Scientist: The target is an ACT domain-containing protein from Pseudomonas aeruginosa: CRASAWSPSTAARPWGRSSSIIVSMRNKPGALHELLVPFHNNGIDLTRIETRPSRSGKWTYVFFIDFVGHHKEPLIKDVLEKIGQEAVALKVLGSYPKAVL

The starting design is a 92-residue minibinder: DRSGRRISNRALIAVYNLFVEVLKLKLSNRLYEIEMELIAVVASGEATYRDILRILRKFRRAVRRAFRKRGKKIPKRIRRRFRRLIRIVSSQ

In silico complex, binder last:
């Protein structure tokens, strides 16, 4: 059960893994919201966000996102699938050990 | 030329999380326009704490207006989040 008042999100992922993705989104109202709501709603912690204009068009932005979790976890796969349905493009770069040792 | 310290990744994530929490309430289209402004500033690669503070204050004003039009107060948890984040960002 999730304690709402001060529960740290320290239900640690067993592997201590983080993942990186690249996502292209249309430059329109709500694009960032559409991108981030799935992470927020599923309690997936973001650790890095970089944003760049897309080279291929003036109407898209590219986001480089790191988050806690392995990209093959069922919850993560579902979240990435939802984002991919709204994104122009999504690429999983991989998962890596976070703060190893 | 923009003077001032560049916003840290940690601070920017906190700003994004606040935006997401508020935008989920679907209060007004104006808030999504301010989100577009945030993205444009961040995408410049030169966003400073001063830039982000200006946007945060604009966002808070729009949120206050949206709740006022509904005859309601901003929820305490959201008011506290704005206050805390603006304090952090403004102290840089």
């Amino acid at each position: 059960c999730r304690a709402s008042a001060w529960s740290p999100s320290t239900a640690a992922r067993p592997w201590g893994r983080s993942s990186s993705i690249i996502v292209s989104m249309r430059n329109k109202p709500g694009a960032l919201h559409e991108l981030l709501v799935p992470f927020h709603n599923n309690g997936i912690d973001l650790t890095r966000i970089e944003t760049r204009p897309s080279r291929s068009g003036k109407w898209t932005y590219v986001f480089f996102i790191d988050f806690v979790g392995h990209h093959k976890e069922p919850l993560i796969k579902d979240v990435l699938e939802k984002i991919g349905q709204e994104a122009v493009a999504l690429k999983v770069l991989g998962s890596y050990p976070k703060a190893v040792l | 030329d923009r003077s001032g310290r560049r916003i840290s990744n940690r601070a920017l994530i906190a700003v994004y999380n606040l935006f997401v929490e508020v935008l989920k309430l679907k209060l007004s289209n104006r808030l999504y326009e301010i989100e577009m402004e945030l993205i444009a500033v961040v995408a410049s690669g030169e966003a400073t704490y001063r830039d982000i503070l200006r946007i945060l204050r604009k966002f808070r004003r729009a949120v206050r207006r949206a709740f006022r039009k509904r005859g309601k107060k901003i929820p305490k948890r959201i008011r506290r989040r704005f206050r805390r984040l603006i304090r952090i960002v403004s102290s840089q």

How does it sit?

Colleague: None of these binders has been made or assayed, so every structure and outcome is a prediction. The binder's first helix runs from the target strand around Ile49 to the target helix carrying Leu36, Val37 and His40. Its second helix meets the target's Pro29 loop, the start of that same helix at Leu32 and His33, and strand residues Tyr61 and Phe63. Each candidate is compared with the parent sequence, meaning the best design so far.

Scientist: What does Asn9Gln + Asn17Lys + Ile39Leu do?

Colleague: In the binder's first helix, Asn9 hydrogen-bonds to the target backbone at Thr47 and Ile49 and rests on Arg48, while Asn17 grazes target His40. In the second, Ile39 lies against target Leu32, Tyr61 and Phe63. The candidate ranks better and becomes the parent sequence. Gln9 keeps the Arg48 contact and Ile49 bond, Lys17 has no steady partner, Leu39 keeps the same neighbours, and binder Glu21 reaches His40. Leucine may fit the hydrophobic patch better, but no single mutation can be credited.

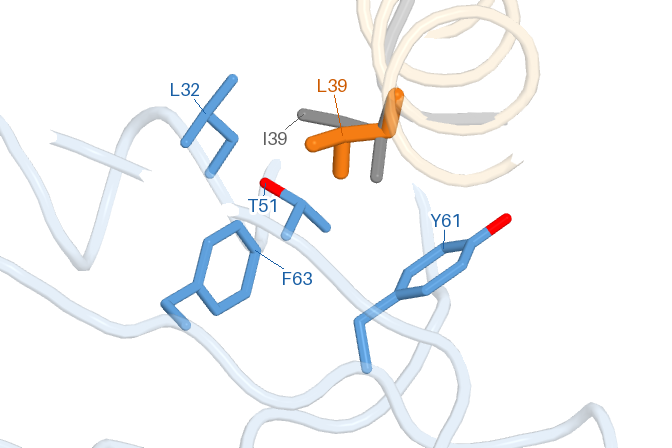
Ile39Leu beside target Leu32, Thr51, Tyr61 and Phe63, with the old side chain gray, the new one orange and target residues blue. Each close-up shows one of several predicted models, with close polar atoms joined by dashes; the discussion ignores those that don't recur across predictions.

Scientist: What about Tyr16His?

Colleague: Tyr16, midway along the first helix, covers target Leu32, Leu36 and Ile49. The candidate comes out far behind in the prediction. Histidine touches the same residues, though binder Glu21 leaves target His40. Perhaps burying its polar ring against this greasy surface is costly.

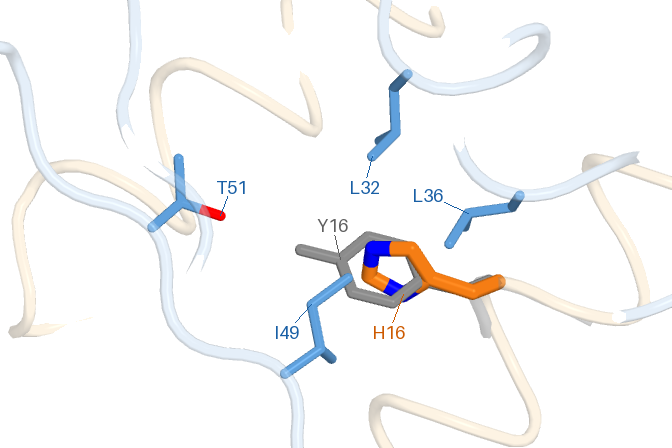
Tyr16His with target Leu32, Leu36, Ile49 and Thr51.

Scientist: And Ile13Phe + Val20Ile + Glu35Asp?

Colleague: On the first helix, Ile13 touches target Leu46 and Thr47, and Val20 touches target Leu36, Val37 and His40. On the second, Glu35 lies against target Leu32 and His33, hydrogen-bonding to the His33 backbone. This ranks far worse, and no reliable bound arrangement emerges. Crowding by the larger side chains or aspartate's shorter reach could be responsible.

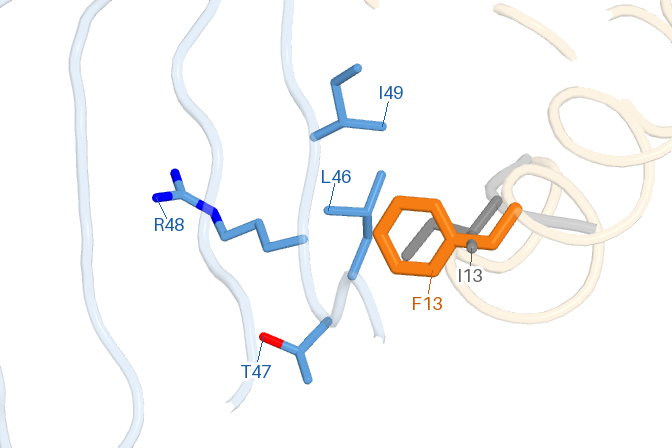
Ile13Phe with target Leu46, Thr47, Arg48 and Ile49.

Scientist: How does Gln9Lys + Lys17His + Lys24Gln fare?

Colleague: All lie in the first helix, where Gln9 engages target Arg48 and the Ile49 backbone, Lys17 is free, and Lys24 hydrogen-bonds to target Asn41. The candidate is less likely to bind, by the model. Lys9 forms a salt bridge with target Glu50, His17 brushes target His40 and Leu46, and Gln24 keeps Asn41 while adding target His33 and Val37. Losing the backbone bond at position 9 may outweigh these gains, though that change isn't isolated.

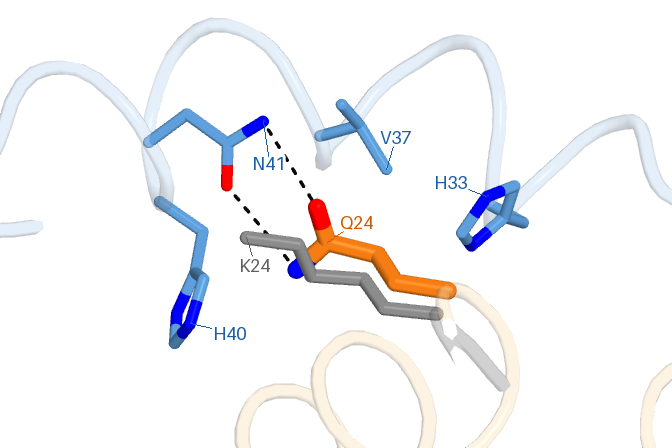
Lys24Gln with target His33, Val37, His40 and Asn41.

Scientist: What happens with Glu35Leu?

Colleague: Glu35 sits against target Leu32 and His33, bonded to the latter's backbone. The mutation ranks far worse. Leu35 retains only the Leu32 contact. The first turn of a helix exposes backbone NH groups and favors negative charge, so glutamate probably caps the target helix in a way leucine cannot.

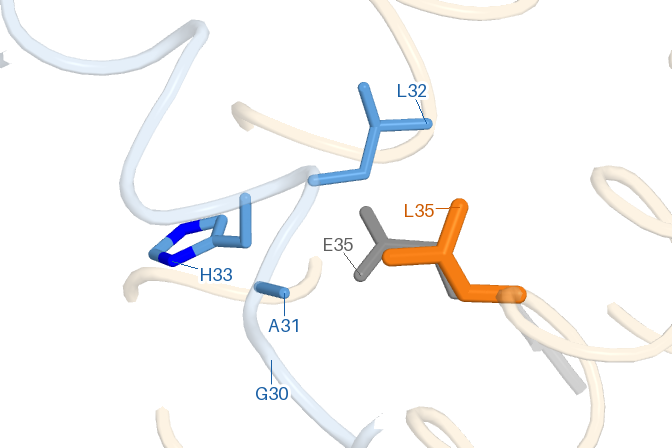
Glu35Leu with target Gly30, Ala31, Leu32 and His33.

Scientist: And Tyr32Val?

Colleague: Tyr32, in the second helix, spans target Pro29, Gly30 and His33. Valine comes out behind in the prediction. It reaches only Pro29, and binder Met36 loses target Asn27. A broad ring seems to cover this junction of loop and helix better than a short, branched side chain.

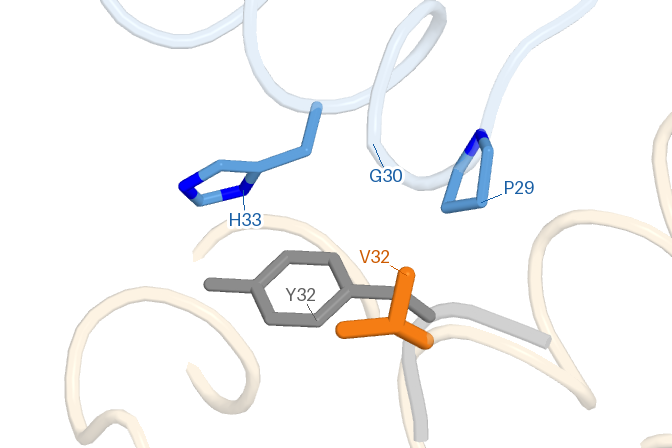
Tyr32Val with target Pro29, Gly30 and His33.

Scientist: What does Leu23Tyr do?

Colleague: Leu23, late in the first helix, leans on target His33. This candidate ranks worse. Tyrosine still touches His33, while binder Glu35 gains a bond to the target's Leu32 backbone and binder Ala43 reaches target Arg52. These contacts don't explain the decline.

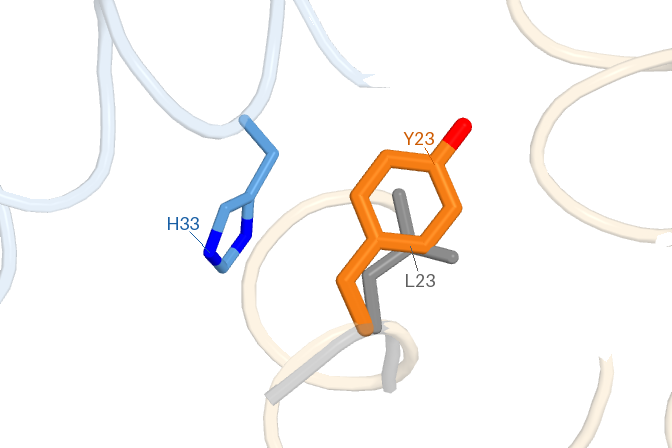
Leu23Tyr with target His33.

Scientist: How about Gln9Thr + Val20Lys + Leu23Asp?

Colleague: Gln9 holds the target strand at Arg48 and Ile49, Val20 sits among target Leu36, Val37 and His40, and Leu23 meets target His33. By the model, this candidate is far less likely to bind. Its placement on the target is uncertain. Putting charges on a largely hydrophobic binding face is a plausible cause, but threonine could also contribute.

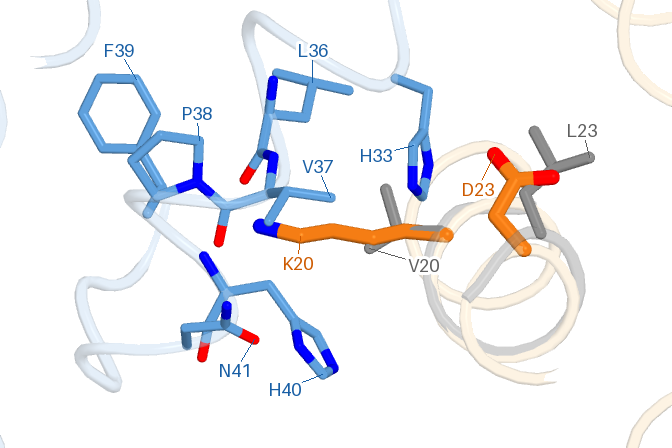
Val20Lys + Leu23Asp, overlaid on the parent sequence's pose, near target His33, Leu36, Val37 and His40.

Scientist: What about Glu35Gln?

Colleague: Glu35 contacts target Leu32 and His33 and accepts a backbone hydrogen bond there. Glutamine comes out far behind in the prediction, with no dependable docking position. Since it has nearly the same size and can still hydrogen-bond, the negative charge itself probably matters.

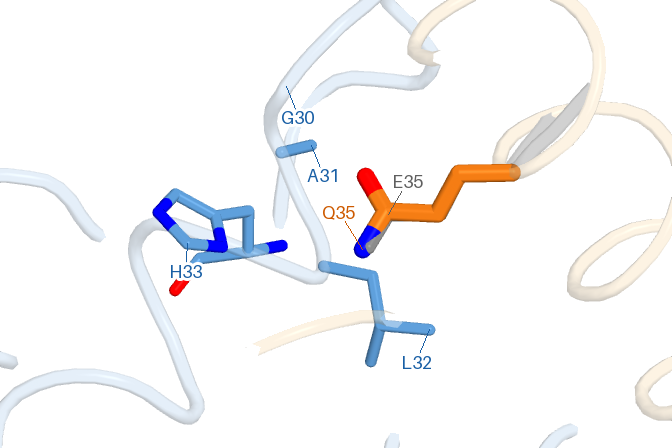
Glu35Gln, overlaid on the parent sequence's pose, near target Gly30, Ala31, Leu32 and His33.

Scientist: And Gln9Phe?

Colleague: Gln9 rests on target Arg48 and bonds to the Ile49 backbone. The candidate ranks far worse, and the model cannot place it with confidence. Phenylalanine's side chain cannot make that hydrogen bond, and its ring may obstruct the strand's polar edge.

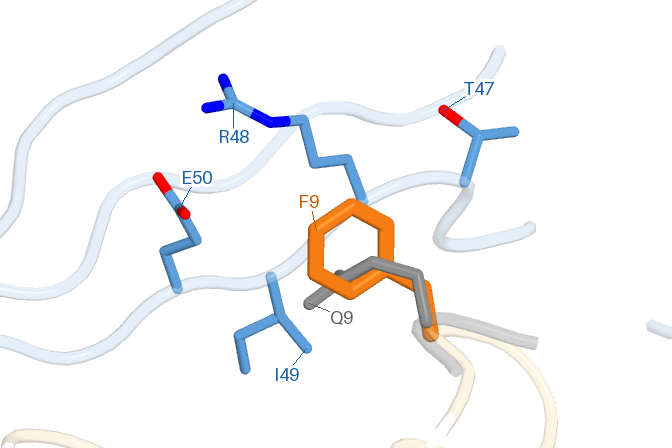
Gln9Phe with target Thr47, Arg48, Ile49 and Glu50.

Scientist: How does Leu39Glu fare?

Colleague: Leu39 nestles against target Leu32, Tyr61 and Phe63. With glutamate, the design is far less likely to bind, by the model. Glu39 bonds to the Leu32 backbone and still touches Leu32 and Tyr61, but loses Phe63. The new bond probably cannot repay the cost of stripping water from a charge in this hydrophobic patch.

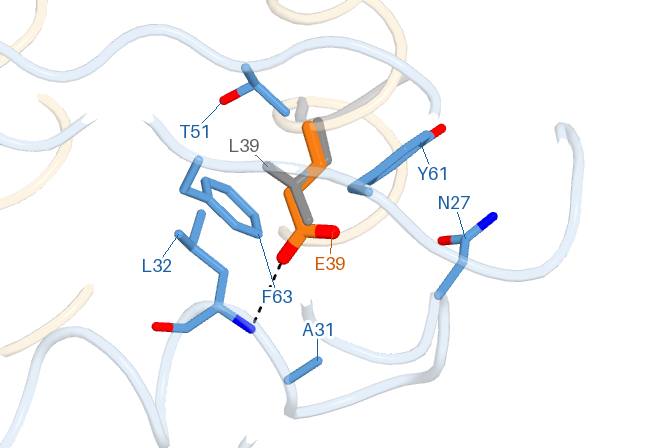
Leu39Glu with target Leu32, Tyr61, Phe63 and their neighbours.

Scientist: What happens with Gln9Arg?

Colleague: This replaces the amide that lies beside target Arg48 and bonds to Ile49. It ranks far worse. Arg9 still touches Arg48, but the backbone bond disappears and like charges sit close together. Repulsion and the missing bond likely outweigh the contacts binder Lys24 and Glu35 gain elsewhere.

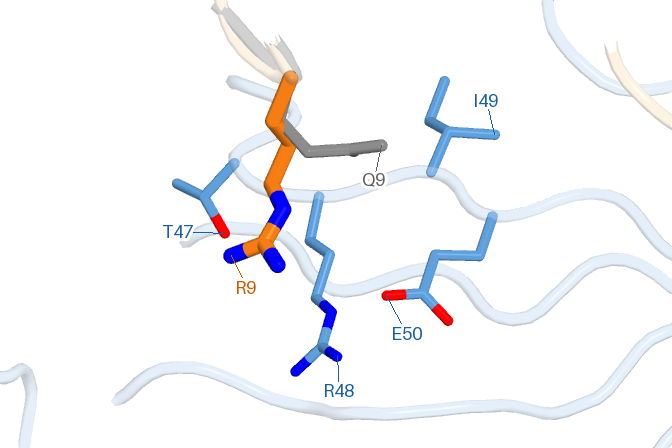
Gln9Arg with target Thr47, Arg48, Ile49 and Glu50.

Scientist: And Met36Ser?

Colleague: Met36, in the second helix, lies on the target loop at Asn27, Lys28 and Pro29. Serine comes out ahead in the prediction and is carried into the parent sequence. It only skims target Lys28, Pro29 and Gly30, so added contact isn't the reason. Holding a long, flexible methionine against this loop may cost more than it returns.

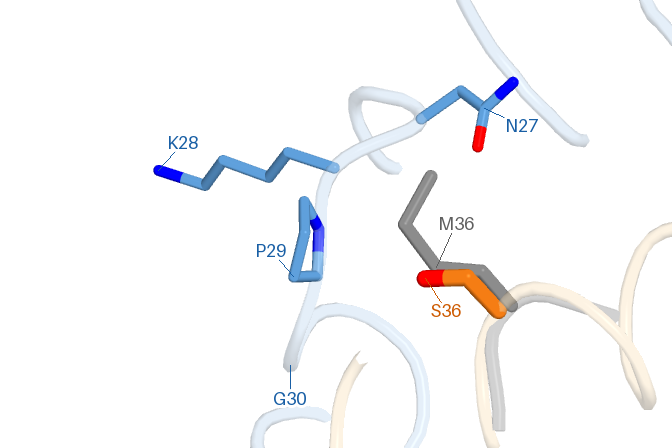
Met36Ser with target Asn27, Lys28, Pro29 and Gly30.

Scientist: What does Tyr16Ala + Leu23Gly + Lys24Leu do?

Colleague: Tyr16 covers target Leu32, Leu36 and Ile49, Leu23 touches target His33, and Lys24 bonds to target Asn41. The candidate is more likely to bind, by the model, and becomes the parent sequence. Ala16 and Gly23 hardly reach the target, while Leu24 lies across its His33, Val37 and His40. Binder Val20 gains target His33, binder Glu35 bonds to the target's Leu32 backbone, and binder Val42 meets target Thr51. Trimming bulk may let the helices settle closer while leucine adds a nonpolar surface, but the contributions can't be separated.

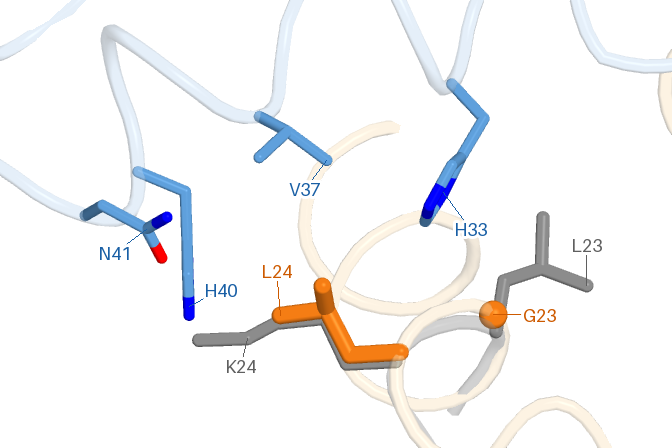
Leu23Gly + Lys24Leu with target His33, Val37, His40 and Asn41.

Scientist: How about Ala16Trp + Leu24Ser + Ser36Gln?

Colleague: Ala16 grazes target Leu36 and Ile49, Leu24 covers target His33, Val37 and His40, and Ser36 skims target Lys28 and Pro29. This ranks worse. Trp16 contacts target Leu32, Leu36 and Ile49, and Gln36 hydrogen-bonds to target Asn27, but Ser24 makes only glancing contact. Binder Gln9 loses target Arg48, and the contacts just gained by binder Val20 and Glu35 vanish. Renewed bulk may prop the interface apart, or the loss of leucine may be what matters.

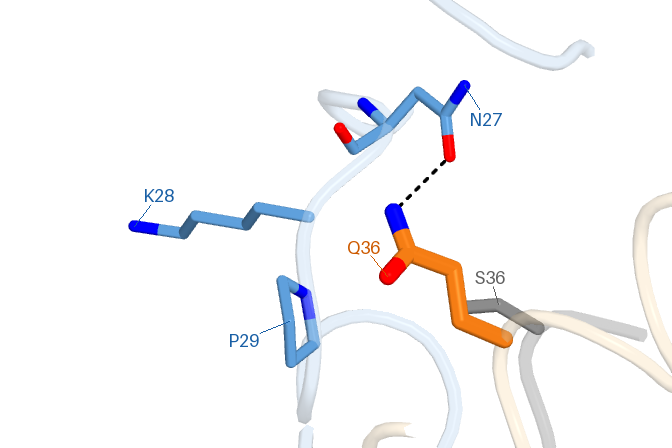
Ser36Gln with target Asn27, Lys28 and Pro29.

Scientist: And Ser36Leu?

Colleague: Ser36 lightly touches target Lys28 and Pro29. Leucine comes out about level in the prediction, so serine stays. Leu36 rests more fully on both, while binder Glu35 loses its bond to target Leu32. These effects may cancel, and small size alone doesn't seem to explain serine's advantage over methionine.

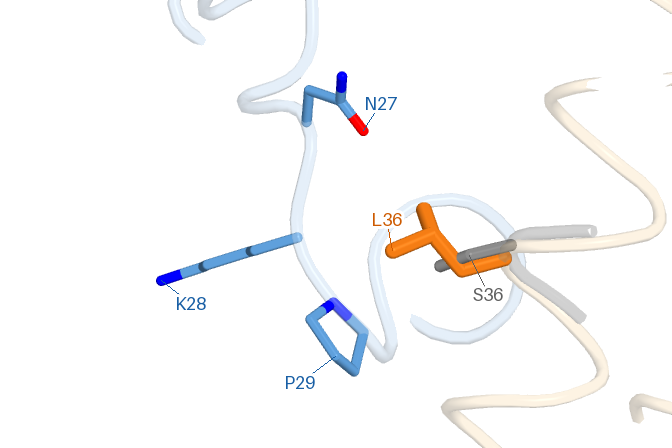
Ser36Leu with target Asn27, Lys28 and Pro29.

Scientist: What happens with Gln9Met + Glu35Asp + Ala43Ile?

Colleague: Gln9 bonds to the target backbone at Ile49, and Glu35 does so at Leu32 and His33. Ala43, late in the second helix, fits against target Thr51, Pro53 and Tyr61. The candidate ranks far worse. Met9 touches target Arg48 and Ile49 without a hydrogen bond, Asp35 scarcely reaches His33, and Ile43 loses Pro53. The lost backbone bonds are a likely cause, though crowding by isoleucine could add to it.

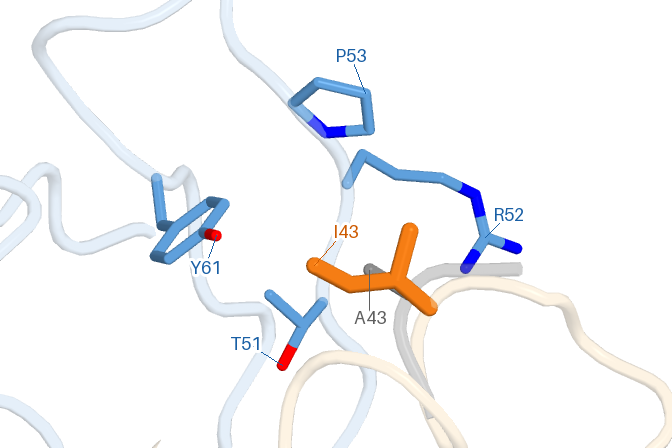
Ala43Ile with target Thr51, Arg52, Pro53 and Tyr61.

Scientist: How does Gln9Asn + Val42Ala + Val89Met fare?

Colleague: Gln9 engages target Arg48 and Ile49, Val42 in the second helix touches target Thr51, and Val89 in the fourth has no steady target contact. This ranks about the same, leaving the parent sequence unchanged. Asn9 keeps glutamine's contacts and adds a bond to the target's Thr47 backbone, Ala42 only brushes Thr51, and Met89 stays out of the interface. Either amide appears to suit position 9, although offsetting effects are possible.

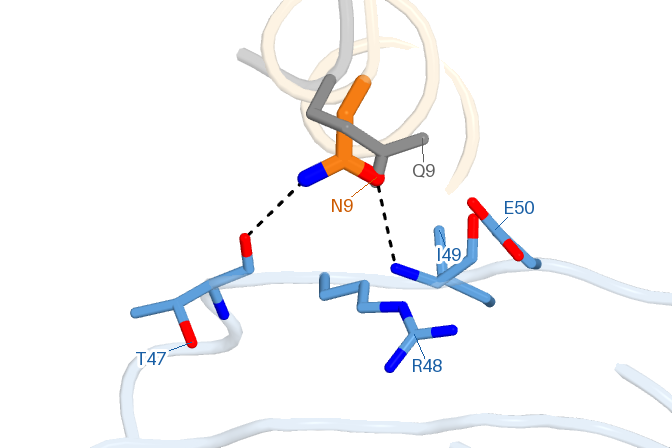
Gln9Asn with target Thr47, Arg48, Ile49 and Glu50.

Scientist: What about Leu24Met?

Colleague: Leu24 lies across target His33, Val37 and His40. The candidate is about as likely to bind, by the model, and leucine stays. Methionine keeps both histidines but loses Val37, suggesting some latitude in the shape of a nonpolar side chain here.

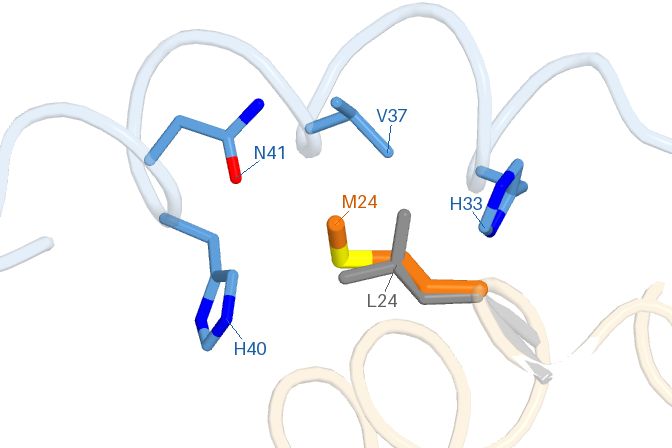
Leu24Met with target His33, Val37, His40 and Asn41.

Scientist: Which design is best overall?

Colleague: The one carrying Asn9Gln + Tyr16Ala + Asn17Lys + Leu23Gly + Lys24Leu + Met36Ser + Ile39Leu. It ranks far better than the start, and its interface is predicted with confidence.

Its sequence is: DRSGRRISQRALIAVAKLFVEVGLLKLSNRLYEIESELLAVVASGEATYRDILRILRKFRRAVRRAFRKRGKKIPKRIRRRFRRLIRIVSSQ

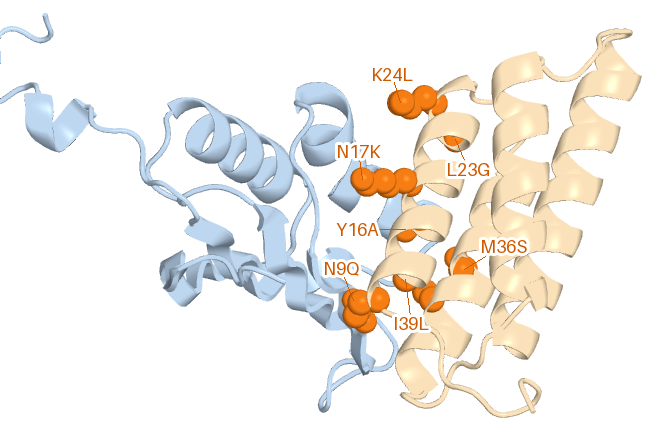
The whole final complex, with the target pale blue, the binder pale orange and side chains that differ from the start as orange spheres.

Scientist: So what does this target want from a binder?

Colleague: The predictions favor polar anchors on the target's backbone, with nonpolar packing around them. Binder position 35 calls for glutamate at the start of the target helix, by Leu32 and His33. Position 9 does best with glutamine or asparagine bonding to the target strand at Ile49.

For packing, they favor binder Leu39 on target Leu32, Tyr61 and Phe63, binder Tyr32 over target Pro29 and Gly30, and leucine or methionine at position 24 against target His33 and His40. The binder's Ile13, Val20, Val42 and Ala43 complete the interface, though none is varied alone. Small residues at 16 and 23 do well together with Leu24, and position 36 accepts serine or leucine.

They disfavor leucine or glutamine at 35, arginine or phenylalanine at 9, glutamate at 39, histidine at 16, tyrosine at 23, valine at 32 and methionine at 36. Aspartate at 35 and charges at 20 and 23 are suspect too, though seen only in combinations. Above all, the predictions favor keeping the backbone anchors and the hydrophobic patch intact over simply adding contacts.